# Mutating a nanobody against a MerR-type helix-turn-helix protein

The target is an HTH merR-type domain-containing protein from Actinomycetota, possibly a single domain of it.

Target sequence: MSEQLPQLMDPDAAVFTISVAATLAEMHPQTLRTYDRQGLVVPRRTKGGGRRYSPRDVQRLRLVQHLSQNEGINLVGIRRILALQNELDAAQRRLEQLAGIVTRMSEEQEARRVFLAGPDGEVGYSRHRRMPRPRAIEM

Starting nanobody: QVQLVESGGGLVQAGDSLRLSCAASGRTDGIVAMGWFRQAPGKERERVASILLRNGDTDYADSVKGRFTISRDNAKRTLYLQMNTLKPEDTAVYYCAAVDKDLLLYWGQGTQVTVSS

The two are predicted to dock like this:
Amino acid sequence: MSEQLPQLMDPDAAVFTISVAATLAEMHPQTLRTYDRQGLVVPRRTKGGGRRYSPRDVQRLRLVQHLSQNEGINLVGIRRILALQNELDAAQRRLEQLAGIVTRMSEEQEARRVFLAGPDGEVGYSRHRRMPRPRAIEM
Amino acid sequence: QVQLVESGGGLVQAGDSLRLSCAASGRTDGIVAMGWFRQAPGKERERVASILLRNGDTDYADSVKGRFTISRDNAKRTLYLQMNTLKPEDTAVYYCAAVDKDLLLYWGQGTQVTVSS
């Protein structure tokens, strides 16, 4: 069936115009323009120069307003917090990529496991990515 | 929680018009904006038009400006796309979309529009 259509929004998909993003963030569009100029929340641009915001951009807009108005954090602090969040997100993505690689390597090793008279004297498996193999091992 | 159902697609000749409808049901009171997207075979889904529910502000992709008009009927909770002067390159599956205050994006099942030359 066609149930593979996206049901969840890519958080980085820049689909919102400034008017929609401003409404979602409960801000005036001019505030969004100011934050863009200050480098706090920088949206993607269309060929015609129009700003396009992602769900993640809207979340960042909401965070900036909260830090400023509710916690009294100055602009320098807000920049630092946003930068740290970007670094954390990037690190998390790298961890997810690495976890996927480790999972595939484990599955490949288990699937390729054949009984061999092992070069190190063990019987029943090999756990390394070493597949220099005699000709006999098939996937 | 929010359900979107498109209708009005079909096969037409170049130069013809079609009107797509999208009925919204469920918990629609939090919807902030709605729009139409399309996806042609082998291409990425692209935004066609959008409307901000609060004030009716619209935005259109350059490829459809002047030919397509997005509108809505609040009483019927229905979104429309009037497509005039259709071209073969408008051939695609058209999807209705809505975004709520929690940044959840809802999609319809899509309706096929085919424009023959």
């Amino acid at each position: 069936m066609s149930e593979q259509l996206p049901q969840l929004m890519d958080p980085d998909a820049a689909v919102f115009t400034i008017s929609v993003a401003a409404t979602l963030a409960e801000m005036h569009p001019q505030t969004l323009r100011t934050y863009d100029r200050q480098g706090l929340v920088v949206p993607r641009r269309t060929k015609g120069g129009g700003r396009r915001y992602s769900p993640r951009d809207v979340q960042r807009l909401r965070l900036v307003q909260h830090l400023s108005q509710n916690e009294g954090i100055n602009l320098v602090g807000i920049r630092r917090i946003l930068a740290l969040q970007n670094e954390l997100d990037a690190a998390q993505r790298r961890l997810e990529q690495l976890a996927g690689i480790v999972t595939r390597m484990s599955e490949e090793q288990e699937a390729r496991r054949v009984f061999l008279a092992g070069p190190d004297g063990e019987v029943g498996y090999s756990r390394h990515r070493r597949m220099p193999r005699p000709r006999a091992i098939e996937m | 929680q929010v359900q979107l159902v498109e209708s009005g697609g079909g096969l037409v000749q170049a130069g013809d018009s079609l009107r797509l409808s999208c009925a919204a049901s469920g918990r629609t009171d939090g919807i902030v904006a709605m729009g139409w997207f399309r996806q042609a075979p082998g291409k990425e889904r692209e935004r066609v038009a959008s409307i901000l529910l609060r004030n009716g502000d619209t935005d259109y992709a350059d490829s459809v400006k002047g030919r397509f008009t997005i509108s809505r009927d609040n009483a019927k909770r229905t979104l429309y796309l009037q497509m005039n002067t259709l071209k073969p390159e408008d051939t695609a599956v058209y999807y209705c979309a809505a975004v709520d205050k929690d940044l959840l994006l809802y999609w319809g099942q899509g309706t096929q529009v085919t424009v023959s030359s």

Residues are numbered sequentially along each chain, not by an antibody scheme. Nothing here is measured: structures and binding outcomes alike are computed.

In the starting complex, the nanobody's V32 and A33 (CDR1) and L52 and R54 (CDR2) cover a target helix bearing V20, T23 and L24. From CDR3, L103 sits among target L24, P55, V58, Q59 and R62, while V99 and L105 meet the target loop residues F16 and M9.

Each step mutates the reference, meaning the best design so far, and is compared with it. The starting nanobody is the first reference.

## Step 1: D59G+L105V

With D59G+L105V, predicted binding is much weaker. In the reference, D59 rests against target T17 and L105 against target M9, but the variant cannot be placed reliably. Both side chains shrink, so lost packing is plausible, though neither mutation can be singled out.

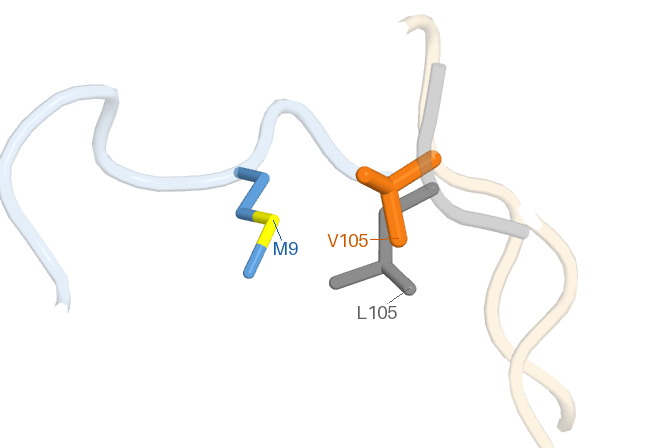
L105V beside target M9, with the old side chain gray, the new one orange and target residues blue. Here and below, any dashes link polar atoms that lie close in one sampled model; the discussion ignores those that don't recur across predictions.

## Step 2: D57A+L103I

D57A+L103I is predicted to be harmless but no improvement, so the reference stays. Binder position 57, in CDR2, has no steady contact before or after. I103 keeps target P55, V58 and R62 and trades L24 and Q59 for F16, suggesting that this patch accepts more than one hydrophobic shape.

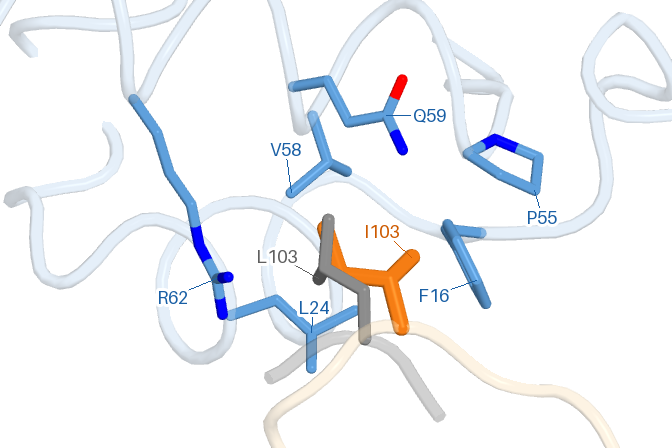
L103I among target F16, L24, P55, V58, Q59 and R62.

## Step 3: D59H+L103Q

D59H+L103Q is computed to be highly unfavorable, and no dependable pose emerges. Glutamine brings a polar amide to where leucine lies against target L24, P55 and V58. Burying it without hydrogen-bond partners could be costly, although the histidine near target T17 may also contribute.

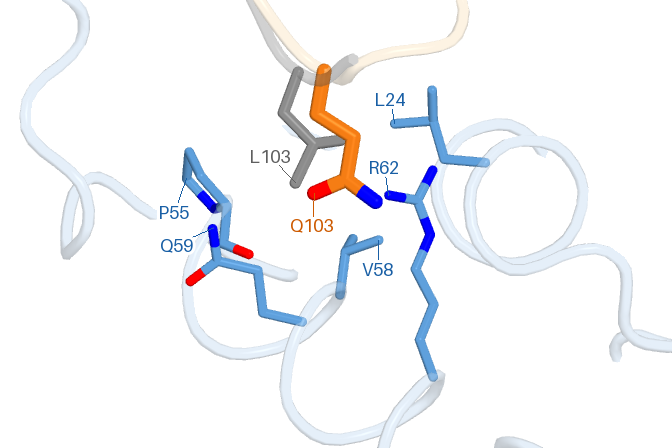
L103Q laid onto the reference pose, with target L24, P55, V58, Q59 and R62.

## Step 4: L52T+D59Y

The L52T+D59Y variant is expected to be a far weaker binder. Its placement is uncertain, but the smaller, more polar threonine probably covers target V20 and T23 less well than leucine. Tyrosine also adds considerable bulk beside target T17.

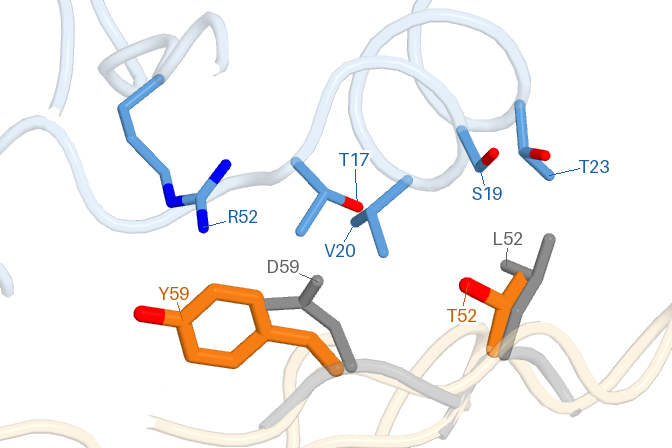
L52T+D59Y laid onto the reference pose, with target T17, S19, V20, T23 and R52.

## Step 5: L52Y+L103I

Predicted binding is much weaker for L52Y+L103I, which has no well-defined pose. Because L103I is tolerated in step 2, suspicion falls on L52Y. A rigid aromatic ring may not fit where leucine meets V20 and T23 on the target helix.

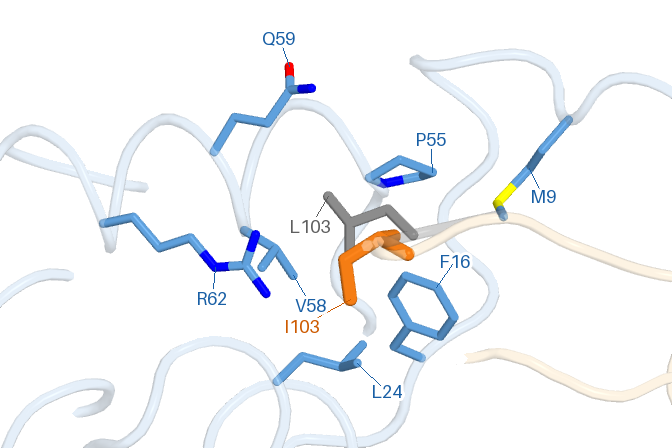
L103I overlaid on the reference pose, with target M9, F16, L24, P55, V58, Q59 and R62.

## Step 6: K101L+L104K

K101L+L104K is predicted to be very harmful. In the reference CDR3, K101 makes a backbone hydrogen bond to target R62 and L104 only grazes target M9. The variant has no trustworthy pose, and these modest contacts do not explain so large a loss.

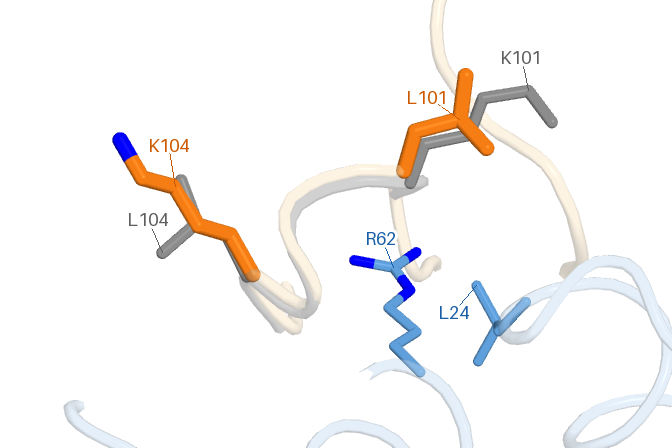
K101L+L104K with target L24 and R62.

## Step 7: A33W+K101W

A33W+K101W is computed to be roughly neutral and is not carried forward. W33 touches target V20, as alanine does. W101 keeps the backbone bond to target R62 and adds packing against T23 and L24, while binder V32 loses target T23. Both positions seem to have room for bulk, but added contacts need not bring a net gain.

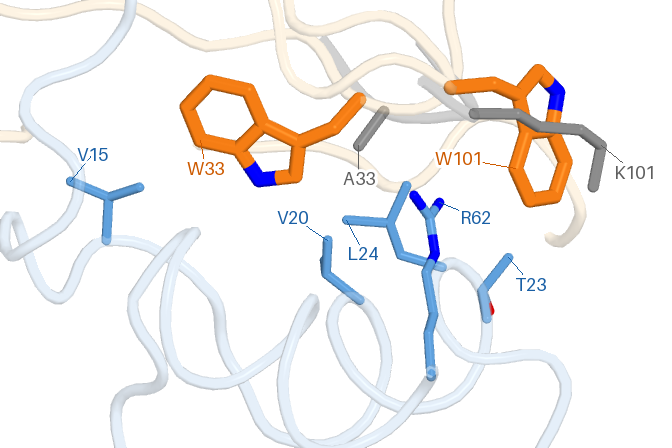
A33W+K101W with target V15, V20, T23, L24 and R62.

## Step 8: D100Y+L105Q

D100Y+L105Q is expected to give a weaker binder. Binder D100 only brushes target L24, whereas L105 lies against target M9. The new contacts are uncertain: glutamine may be a poor partner for the nonpolar methionine, or tyrosine may disturb CDR3.

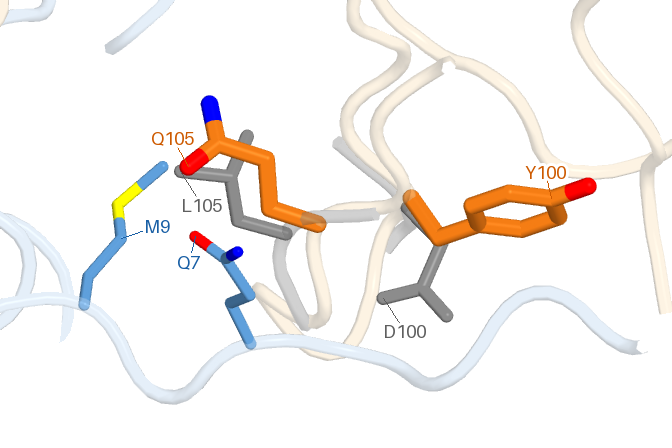
D100Y+L105Q with target Q7 and M9.

## Step 9: V99L+D100V

Predicted binding is essentially unchanged by V99L+D100V, and the reference stands. The longer L99 keeps target F16 and reaches L24 and M139, while V100 stays peripheral. Elsewhere, binder L103 gains target F16 but loses V58, L104 gains target P6, and A33 loses target V20. These shifts may simply cancel.

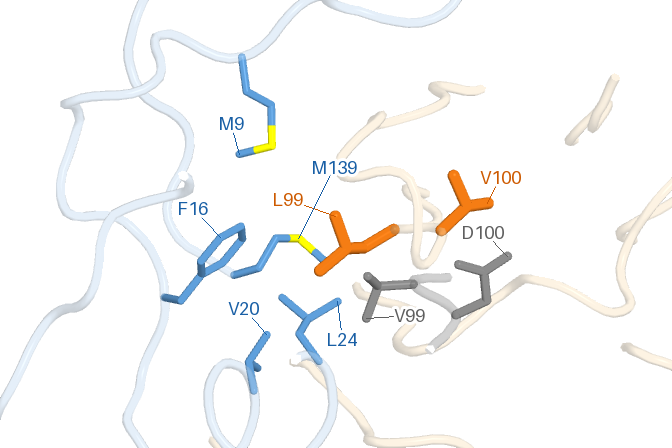
V99L+D100V with target M9, F16, V20, L24 and M139.

## Step 10: L52Q+L104E

L52Q+L104E is computed to be strongly unfavorable, leaving the binding geometry unresolved. Glutamine replaces the leucine covering target V20 and T23, and glutamate puts a charge near target M9. Either could be a poor match for these largely nonpolar surfaces.

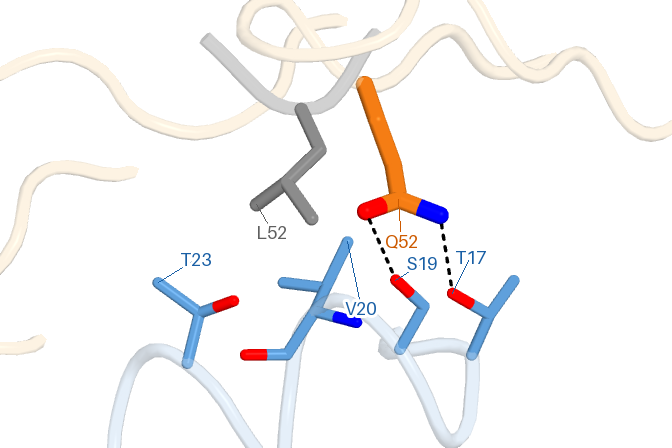
L52Q with target T17, S19, V20 and T23.

## Step 11: D100Y+L103Y

A much weaker binder is expected from D100Y+L103Y, and no reliable pose is found. The loss exceeds that of step 8, which shares D100Y at the edge of the interface. This hints that Y103 is poorly suited to leucine's place among target L24, P55 and V58.

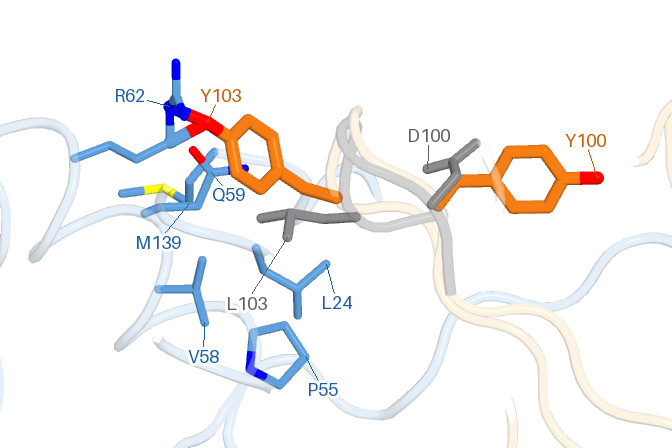
D100Y+L103Y with target L24, P55, V58, Q59, R62 and M139.

## Step 12: V32W+L105Y

V32W+L105Y is predicted to be harmful. In the reference, V32 sits against target T23 and L24, and L105 against target M9. Large aromatic rings could crowd either spot, though the variant's pose is too uncertain to tell.

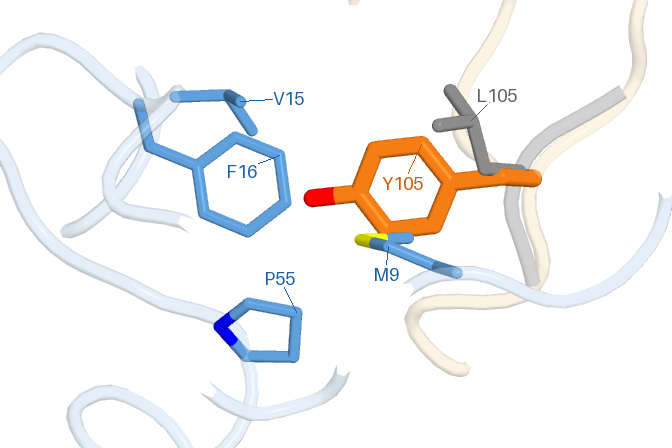
L105Y superimposed on the reference pose, with target M9, V15, F16 and P55.

## Step 13: L52I+D100T

With L52I+D100T, predicted binding is stronger, and this variant becomes the reference. I52 retains target V20 and T23 and adds S19, while T100, like the aspartate, just skims target L24. Isoleucine keeps leucine's size and hydrophobicity but branches nearer the backbone, which may fit the helix better. Removing the charge at binder position 100 could also contribute.

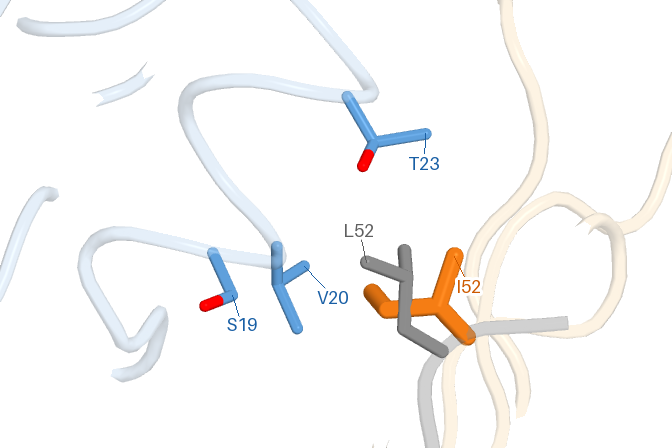
L52I with target S19, V20 and T23.

## Step 14: V99I+L103S

V99I+L103S is computed to be very unfavorable and yields no clear pose. In the reference, V99 contacts target F16 and L24, and L103 contacts target L24, P55, V58 and Q59. Small, polar serine probably leaves that patch uncovered, although the milder V99I is not tested separately.

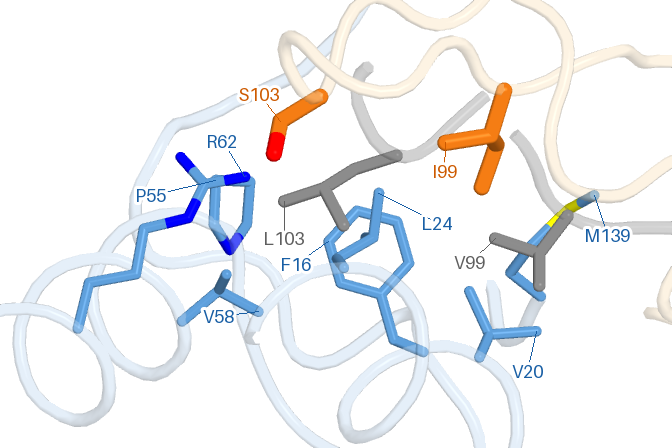
V99I+L103S with target F16, V20, L24, P55, V58, R62 and M139.

## Step 15: A33V+D102E

A33V+D102E is predicted to be helpful, and both mutations join the reference. V33 keeps target V20 and also reaches M139, while binder position 102 has no stable contact in either form. Elsewhere, binder L104 gains target P6, L105 forms a backbone-to-backbone hydrogen bond with target Q7, and W107 also hydrogen-bonds to Q7. Binder V99 loses target L24. Valine may fill a small nonpolar gap, but an indirect effect of E102 on CDR3 is also possible.

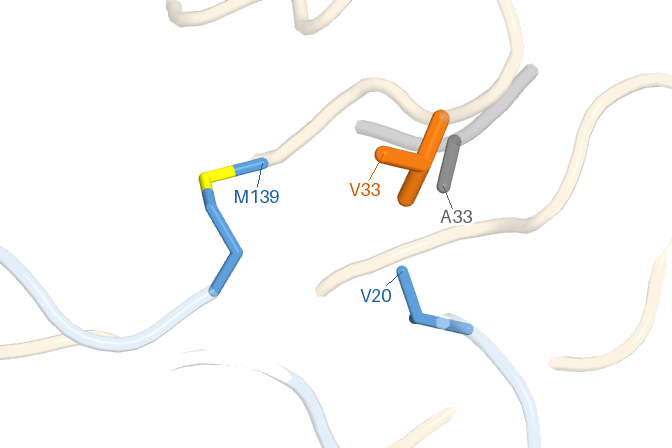
A33V with target V20 and M139.

## Step 16: V99Y+Y106S

Predicted binding is far weaker after V99Y+Y106S, with no convincing placement on the target. In the reference, V99 meets target F16 and M139, and Y106 lies along target L5 and P6. Tyrosine may overfill the first site, while serine likely gives up packing at the second.

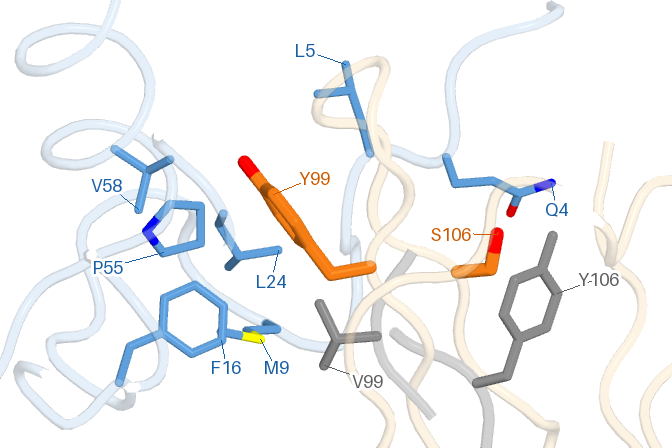
V99Y+Y106S with target Q4, L5, M9, F16, L24, P55 and V58.

## Step 17: K101R+L103F

The K101R+L103F variant is expected to be a stronger binder and becomes the reference. R101 preserves the backbone bond to target R62. Where L103 touches target F16, L24 and P55, F103 gives up L24, keeps the others and adds M9, V58 and Q59, along with a backbone-to-backbone hydrogen bond to M9. Binder V99 also gains target M9, and L104 gains target L8. The broad nonpolar ring plausibly fills the patch more fully, although its effect cannot be separated from that of K101R.

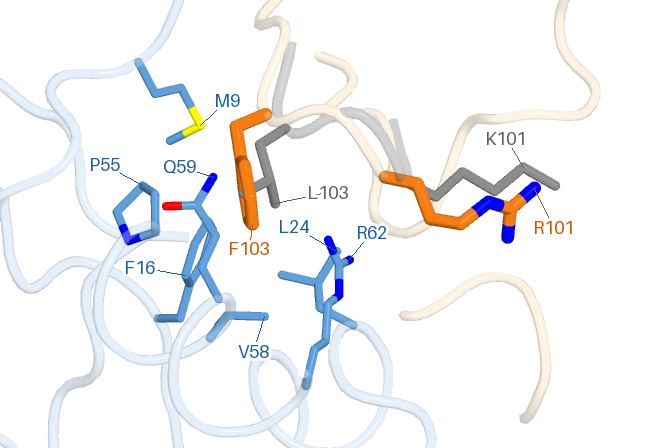
K101R+L103F with target M9, F16, L24, P55, V58, Q59 and R62.

## The resulting design

The best design overall carries A33V+L52I+D100T+K101R+D102E+L103F. Its predicted binding is far stronger than the starting nanobody's, and its interface is modelled with confidence.

Final sequence: QVQLVESGGGLVQAGDSLRLSCAASGRTDGIVVMGWFRQAPGKERERVASIILRNGDTDYADSVKGRFTISRDNAKRTLYLQMNTLKPEDTAVYYCAAVTREFLLYWGQGTQVTVSS

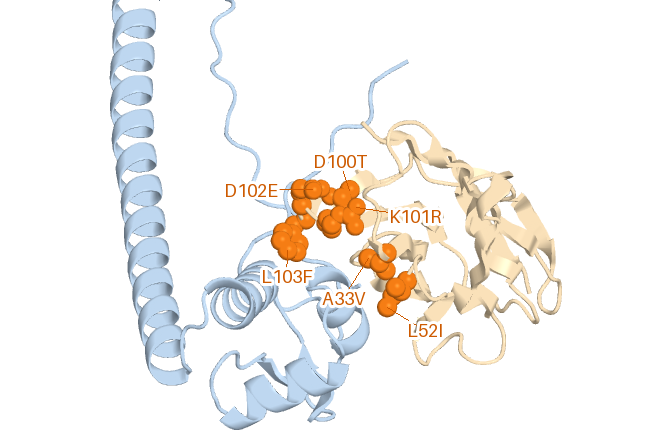
The whole final complex, with the target pale blue, the binder pale orange and side chains that differ from the start as orange spheres.

## What this target wants from a binder

The predictions favor closely fitting hydrophobic side chains, supported by backbone hydrogen bonds. Since all mutations come in pairs, preferences at single positions are inferences.

Binder position 103 is central, facing target M9, F16, P55, V58 and Q59. The best design has phenylalanine there, and leucine or isoleucine appears acceptable. Variants with glutamine, serine or even tyrosine, which adds only a hydroxyl to phenylalanine, fare poorly. Against the target helix from S19 to L24, the predictions favor aliphatic binder residues: V32, V33 and I52. Position 33 also tolerates tryptophan, whereas polar residues and tyrosine at 52 are best avoided.

In CDR3, binder position 99 suits valine or leucine against target F16. Binder L104, L105 and Y106 follow the target's P6 to L8 stretch, and every variant replacing one of them is predicted to bind more weakly. The same holds for binder D59, although the final contacts do not explain why. Position 101 bonds to target R62 through the backbone and accepts lysine, arginine or tryptophan, while 100 and 102 are peripheral, though tyrosine at 100 appears only in poorer variants.

The unmutated framework also takes part: binder F37, R47 and W107 lie against the target tail at I137 and M139, and E44 forms a salt bridge with target R135. Overall, the predictions favor refining the shape of nonpolar contacts, and disfavor shrinking them, making them polar, or putting large rings at binder positions 32, 52, 99 and 105.